# A helical minibinder against an actinomycete ankyrin repeat protein

A loop tryptophan, set among acidic side chains, marked the binding site on this ankyrin repeat-containing protein from Actinomycetes.

Target sequence: MDTVEKTEAEVSGKMSTDPLFGGDEWTPVHKAVEGGDYEGLTIMLDAGADPNEMCFGHTLLTHALDVEGDGHLQSDYPLHTAATAILLAYGADPELPAADGETPMQMAKHYGHEPARRLLQRFLDGKR

Starting minibinder, 93 residues: SEEIEELLEELLELKAELEEKREEIFELMAAGDPELAEELRGLYEEFEAALENFEELFERYEAASTDEEKISRLEDMIAQFRRLIGRWKARNR

A model of the two together, with the target as the first chain:
């Protein structure tokens, strides 16, 4: 009944063409970071998930910094590096910025996330 | 369902907050020095893109056939907006 209209909408196909910020759903790995499902995160990374995957303008690492930093900033939840540490251990690039150009180190500093800043610095030093 | 209504209310509140923060960022860019404007441009564009993309995502939420899918889509949009707002708050400290 409505097949022609759906086809035409798909053919016009220009609704969400911004490559920096578009998207439909968070990836399973981003959802694991968001929800603190560290076991699920490591299972997926062991299975070959890309530790540098980007979704909605956020790499996994910058997403983790947002979750950890905002959790502390909004509700005084203790700062921790659980997701950040796992991602770095699996090869997340400590210099890969979010779509807006903010680097992981800049984010750690903006959030006052000193544990993440120190951890990032160790990995940056090791890249030498 | 009651869960969907609660998530929708939260989403719409976050959308309103995102719109308010977008205006704040724009005003700082317009009134600030050129270096500050350049630092904020990427974040401003991300706010714009998220709000523009919202219309399409919301239509997909409305079209979803199960409550389980509706909840998942609302949670995705909520997380996106929450992260953007948090980044602005962190920079604005």
């Amino acid at each position: 009944m409505d097949t022609v209209e759906k086809t035409e909408a798909e053919v016009s196909g220009k609704m969400s063409t911004d490559p920096l910020f578009g998207g439909d759903e968070w990836t399973p790995v981003h959802k694991a970071v968001e929800g603190g499902d560290y076991e699920g995160l490591t299972i997926m990374l062991d299975a070959g998930a890309d530790p540098n995957e980007m979704c909605f303008g956020h790499t996994l690492l910058t997403h983790a910094l947002d979750v950890e930093g905002d959790g502390h900033l909004q509700s005084d939840y203790p700062l921790h590096t659980a997701a950040t540490a796992i991602l770095l251990a699996y090869g997340a690039d400590p210099e890969l910025p979010a779509a807006d150009g903010e680097t992981p180190m800049q984010m750690a500093k903006h959030y006052g996330h000193e544990p993440a800043r120190r951890l990032l610095q160790r990995f940056l030093d090791g890249k030498r | 369902s009651e869960e969907i209504e609660e998530l929708l209310e939260e989403l719409l509140e976050l959308k309103a907050e995102l719109e308010e923060k977008r205006e704040e960022i724009f005003e700082l860019m317009a009134a600030g020095d050129p270096e500050l404007a350049e630092e904020l441009r990427g974040l401003y564009e991300e706010f714009e893109a998220a709000l523009e993309n919202f219309e399409e995502l919301f239509e997909r939420y409305e079209a979803a056939s199960t409550d389980e899918e509706k909840i998942s889509r609302l949670e995705d949009m909520i997380a996106q907006f929450r992260r953007l707002i948090g980044r602005w708050k962190a920079r604005n400290r």

Every structure and binding effect described here was predicted by computation, and none was measured.

In the starting model, the binder's helix 3 ran from that tryptophan, W26, past the target's D66, D70, D100 and E102 to its H110 and Y111. Helix 2 lay alongside, meeting target F21, D24 and F56. Each mutant was made from the incumbent, the best design so far, and all substitutions were in the binder.

## Helix 2 and the middle of helix 3

The L43E/R83N mutant was predicted to leave the binder far less able to bind the target. L43, on helix 2, had grazed target D100. R83, on helix 3, had rested against target H63 and V67, hydrogen-bonded to the backbone of D66 and formed a salt bridge with D70. The mutant could not be placed reliably, and either the lost arginine or the new acid near D100 could have been responsible.

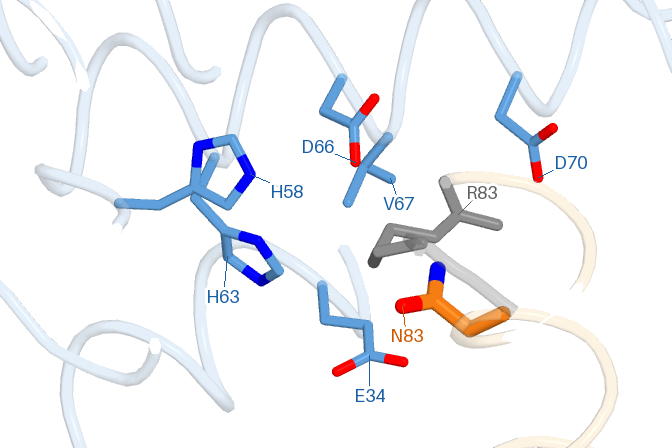
R83N, with the old side chain in gray, the new one in orange and target residues, including H63, D66 and D70, in blue. Each close-up shows one of several predicted models, with close polar atoms joined by dashes; the text goes by what most predictions agree on, which may be fewer bonds.

As far as predicted binding went, E45V/N53Y was highly detrimental. On helix 2, E45 had made no lasting contact, while N53 had brushed target F21, G23 and F56. No dependable complex emerged. Tyrosine may have crowded those loops, but its effect was not isolated.

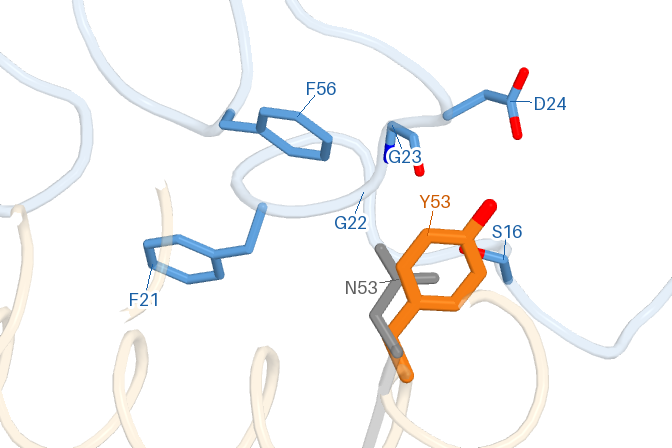
N53Y, overlaid on the earlier pose, near target F21, G23 and F56.

Put simply, R83L/R87V was expected to make the binder stick far less tightly. R87, a turn beyond R83, had lain against target H58 and D66 and paired with D100 and E102. Short hydrocarbon side chains could replace neither arginine's salt bridges, which plausibly explained why the mutant found no settled position.

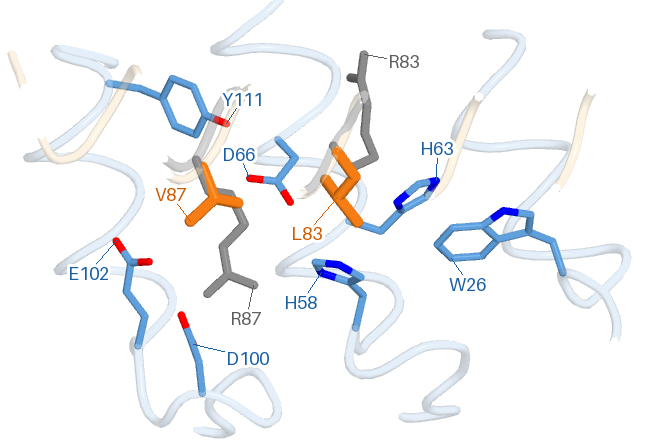
R83L/R87V, overlaid on the earlier pose, near target H63, D66, D100 and E102.

G42K was computed to leave the binder less able to bind. The helix 2 glycine had scarcely reached target D100. Lysine leaned against it without forming a salt bridge, and binder R73 lost its bridge to target E25. Merely bringing a positive charge near an acid was apparently not enough.

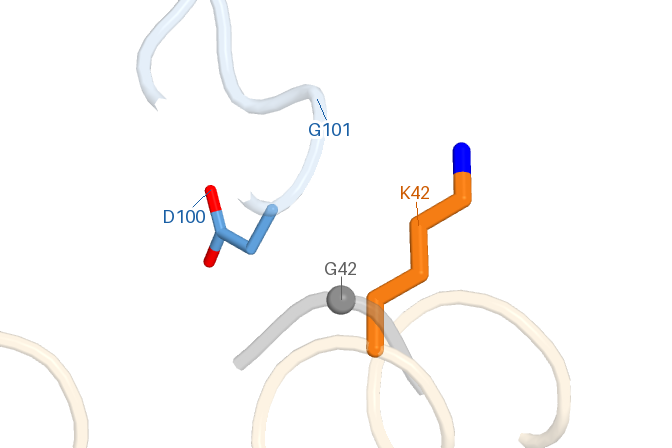
G42K beside target D100 and G101.

## Along helix 3

For modelled binding, L84T/K89A was severely detrimental. Neither residue had touched the target consistently, so contacts did not explain the loss of a credible complex. Threonine in place of leucine may have weakened the helix or the binder's own packing.

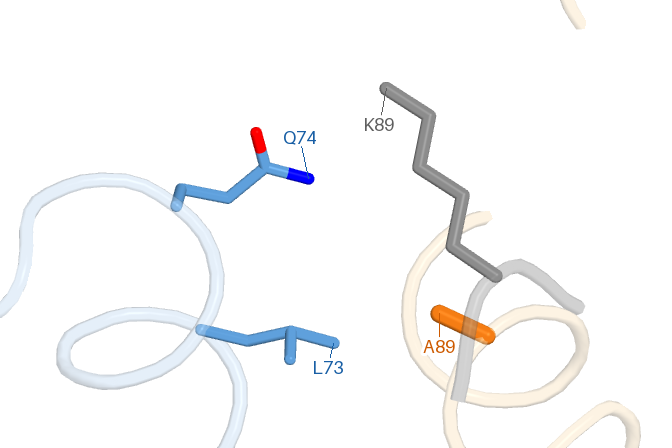
K89A, overlaid on the earlier pose, near target L73 and Q74.

E56D/A90K made the predicted hold on the target much looser. E56, on helix 2, had no regular partner, whereas A90 had nestled against target H110 and Y111. The mutant's placement was uncertain. Lysine may have been too long for that spot, although aspartate, a poorer helix former than glutamate, could also have contributed.

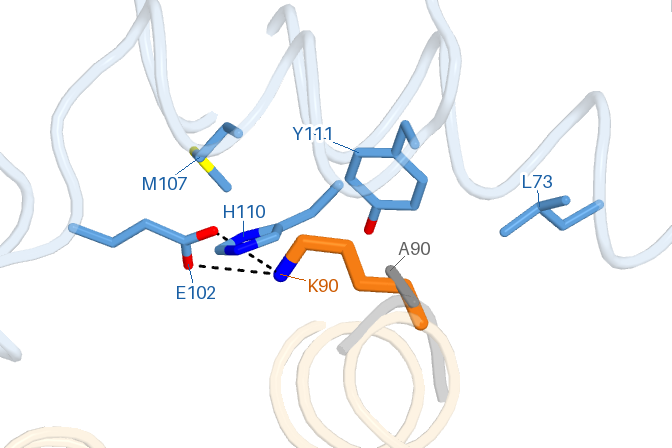
A90K near target M107, H110 and Y111.

The D76A mutant was predicted to be far less able to bind. Despite the like charge of target E25 nearby, D76 had lain against W26, hydrogen-bonded with it through the backbone and formed a salt bridge with K31. Alanine gave no trustworthy arrangement, suggesting that the carboxylate was worth more than any repulsion cost.

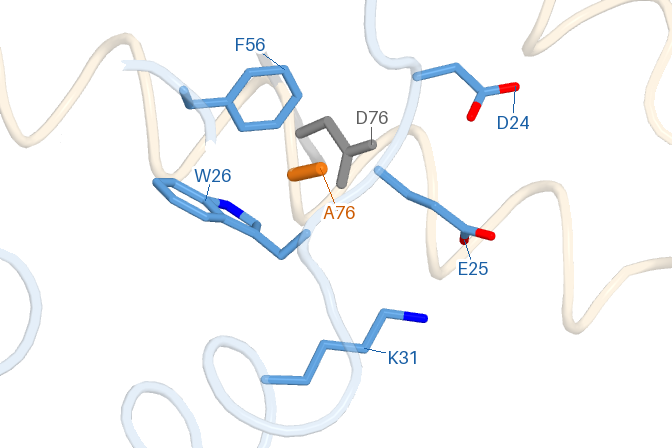
D76A near target E25, W26 and K31.

In terms of computed binding, D76W/Q80H was strongly detrimental. It exchanged the partner of target K31 for a bulky ring and replaced the glutamine that had met target F56. No clear binding mode remained. Given D76A, losing the aspartate could have sufficed, so the histidine's effect stayed unknown.

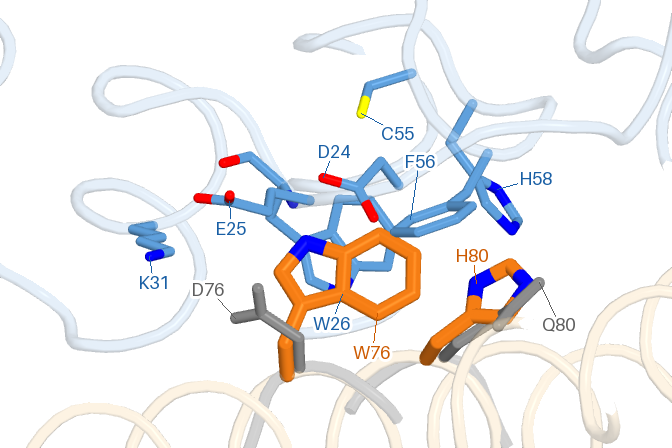
D76W/Q80H, overlaid on the earlier pose, near target W26, K31 and F56.

R83K was expected to make the binder stick much less tightly. Lysine kept the positive charge, yet the binder no longer docked convincingly. The contacts with target H63, D66, V67 and D70 probably depended on arginine's longer reach and its flat guanidinium group, which can donate hydrogen bonds in several directions.

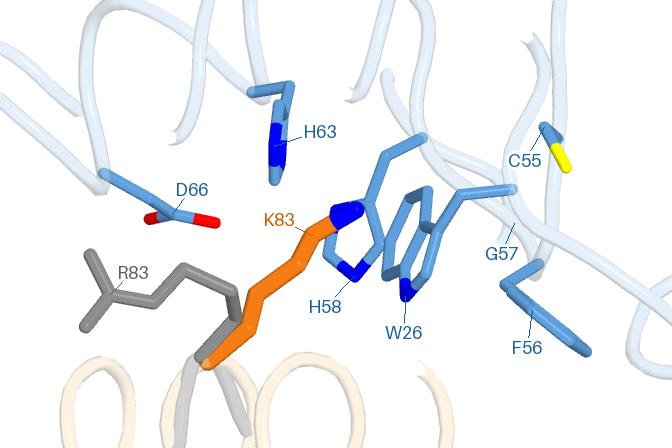
R83K, overlaid on the earlier pose, near target H58, H63 and D66.

## The surface around target W26

A79E was predicted to leave the binder less able to bind. The helix 3 alanine had touched target W26. Glutamate kept that contact but also reached target E34, putting like charges together. Binder D76 gained contact with target E25, while R73 lost its salt bridges to D24 and E25. Repulsion from E34 was a likely cause of the decline.

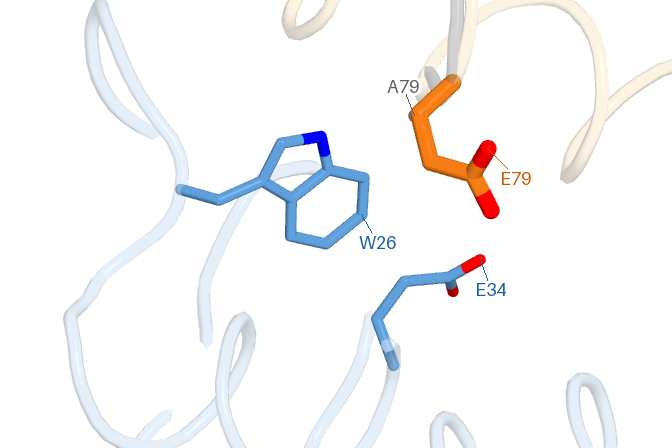
A79E beside target W26 and E34, with the old binder overlaid on the new pose.

As far as predicted binding went, A49E/A79V was beneficial, and this mutant became the incumbent. V79 met target W26 and E34 without bringing a charge. On helix 2, E49 gave up the alanine's contact with target F21, while N53, E56 and L57 all settled against target L20. Binder R73 lost its bridge to E25, and R83 its contact with V67. The gain could have come from valine's fuller fit, the new packing along helix 2, or both, since neither substitution was tested alone.

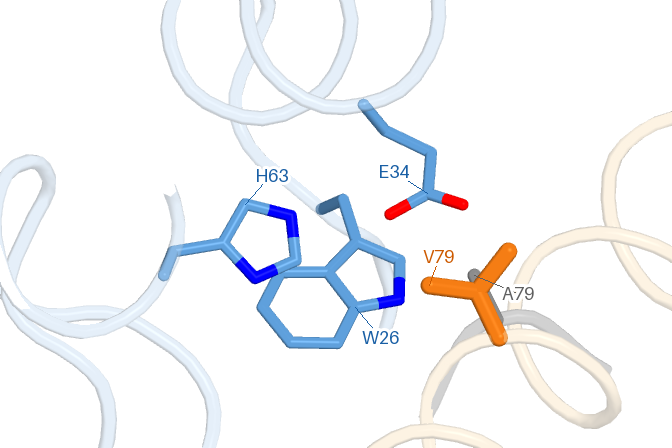
A79V near target W26, E34 and H63.

Put simply, V79Y made the new incumbent stick far less tightly in the prediction. Valine had fitted against target W26 and E34, but with tyrosine the binder had no well-defined position. The ring was probably too large for the space.

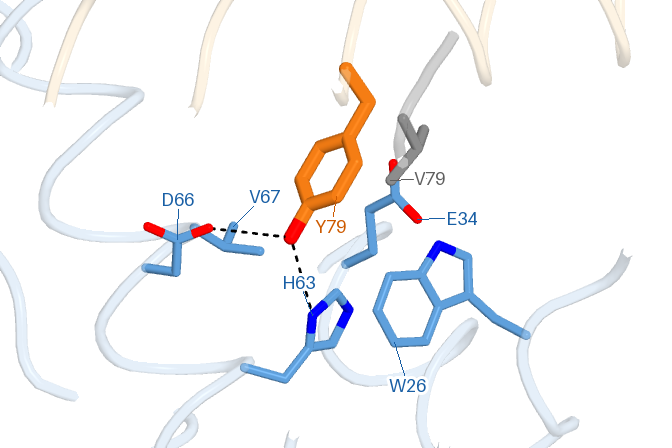
V79Y near target W26, E34, H63 and V67.

Q80L was computed to leave the binder better able to bind, and it was carried forward with A49E/A79V. Glutamine had contacted only target F56, whereas leucine lay against both W26 and F56. Binder R73 regained its bridge to E25 and R83 closed against D66 and V67, although D76 lost contact with E25. A nonpolar side chain seemed the better match for these aromatic rings.

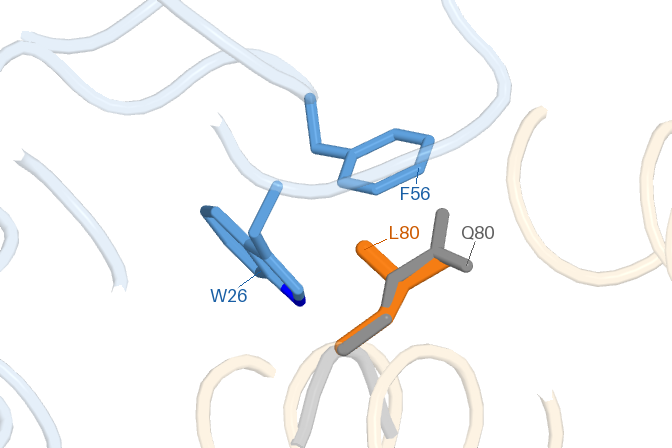
Q80L beside target W26 and F56.

## From the middle of helix 3 to the C-terminus

For predicted binding, R83L was highly detrimental. In the incumbent, R83 had formed salt bridges with target E34 and D70 while lying along H63, D66 and V67. Leucine yielded no reliable complex. The side chain that suited position 80 presumably failed here because it left the surrounding acids without a partner.

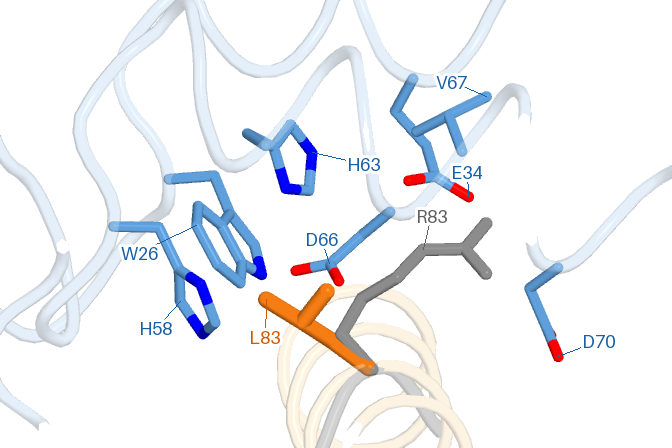
R83L, overlaid on the earlier pose, near target E34, D66 and D70.

V79A/I85P was expected to loosen the binder's grip greatly. It trimmed the valine that had met target W26 and E34 and put proline at a position with no persistent target contact. The mutant could not be positioned with confidence. Because the starting design had docked with A79, disruption of helix 3 by proline was the likelier cause, though it was not isolated.

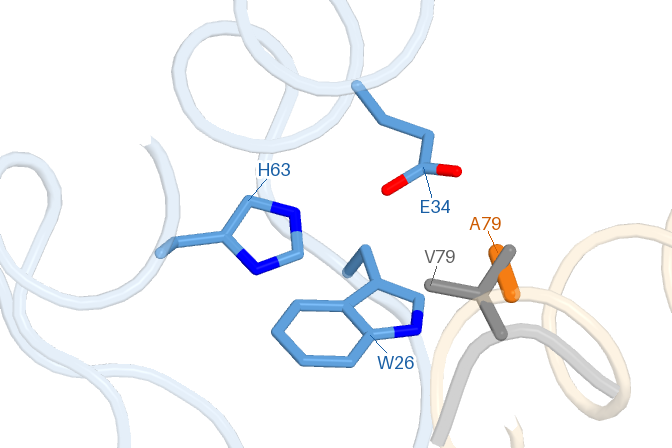
V79A, overlaid on the earlier pose, near target W26, E34 and H63.

The R91N mutant was predicted to be much less able to bind. R91 had paired with target D100 and E102 at the start, but in the incumbent it only rested against H110. Asparagine kept that contact and added a hydrogen bond to H110, while binder R93 came away from target L73. These small changes did not explain so large a drop. Losing positive charge near an acidic surface may have mattered.

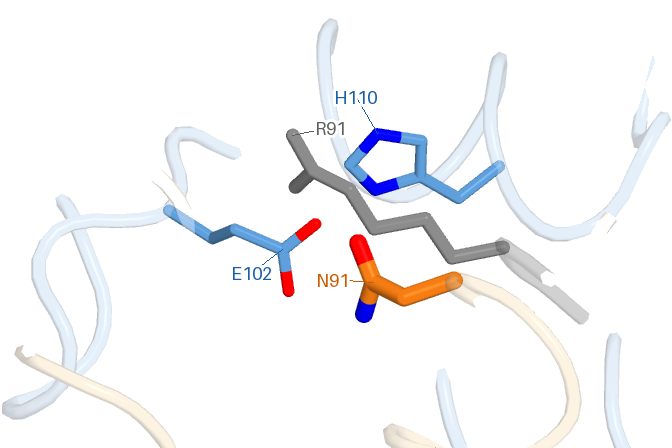
R91N beside target E102 and H110.

As for modelled binding, R87N/R93V was severely detrimental. R87 had bridged to target D66, D100 and E102 and touched M107. The terminal R93 had leaned on target L73 and hydrogen-bonded to the backbone of H110. Without them no convincing complex formed. Loss of the R87 salt bridges was a plausible cause, but the two effects could not be separated.

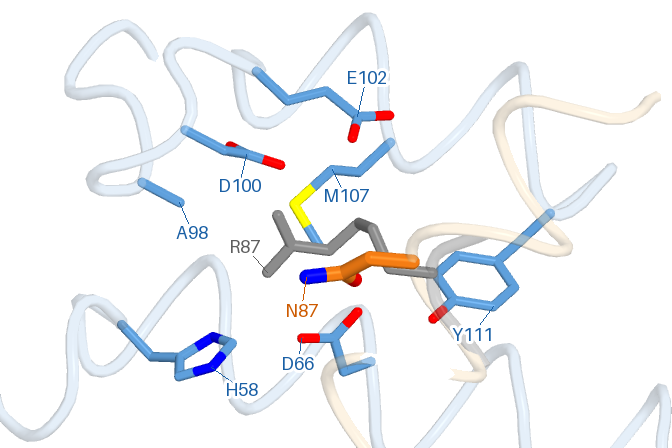
R87N, overlaid on the earlier pose, near target D66, D100, E102 and M107.

In short, R83M was predicted to make the binder stick far less tightly. Methionine could mimic arginine's long, flexible stem but not its salt bridges to target E34 and D70, and the binder's placement was unresolved. Length without charge appeared no more adequate than lysine's charge had been.

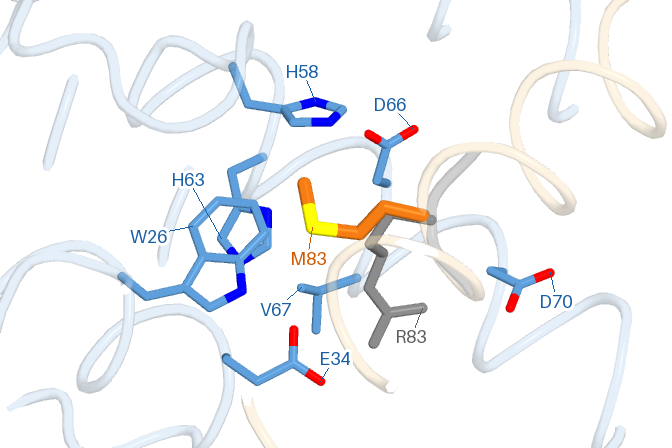
R83M, overlaid on the earlier pose, near target E34, H63, D66 and D70.

## The whole interface

The best design was A49E/A79V/Q80L. It was predicted to bind far better than the starting design, with a confidently modelled interface.

Final sequence: SEEIEELLEELLELKAELEEKREEIFELMAAGDPELAEELRGLYEEFEEALENFEELFERYEAASTDEEKISRLEDMIVLFRRLIGRWKARNR

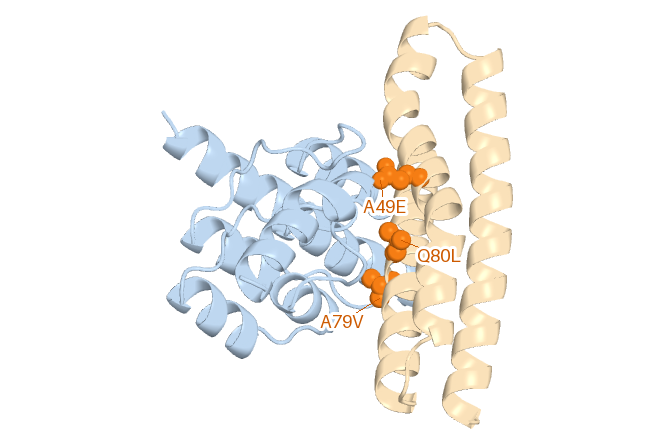
The final complex, with the target in pale blue, the binder in pale orange and the A49E/A79V/Q80L side chains as orange spheres.

The predictions favored a binder whose helix 3 matched each patch of the target in turn. Around target W26, that meant aspartate at 76 to pair with K31, a compact nonpolar residue such as valine at 79, and leucine at 80 to span W26 and F56. At the acidic center, it meant arginine at 83, where lysine, leucine and methionine each failed. Toward the C-terminus, arginine was preferred to asparagine at 91. Arginines at 87 and 93 and a small residue at 90 also looked worth keeping, though that evidence came from double mutants. Helix 2 supported the interface, with N53, E56 and L57 against target L20, and R60 paired with target D18 and D24.

The predictions argued against removing the interface arginines of helix 3 or D76, placing an acid or a large ring at 79, and putting lysine at 42. Less directly, they warned against bulk at 53 or 90 and against substitutions likely to weaken helix 3, even at positions that did not touch the target.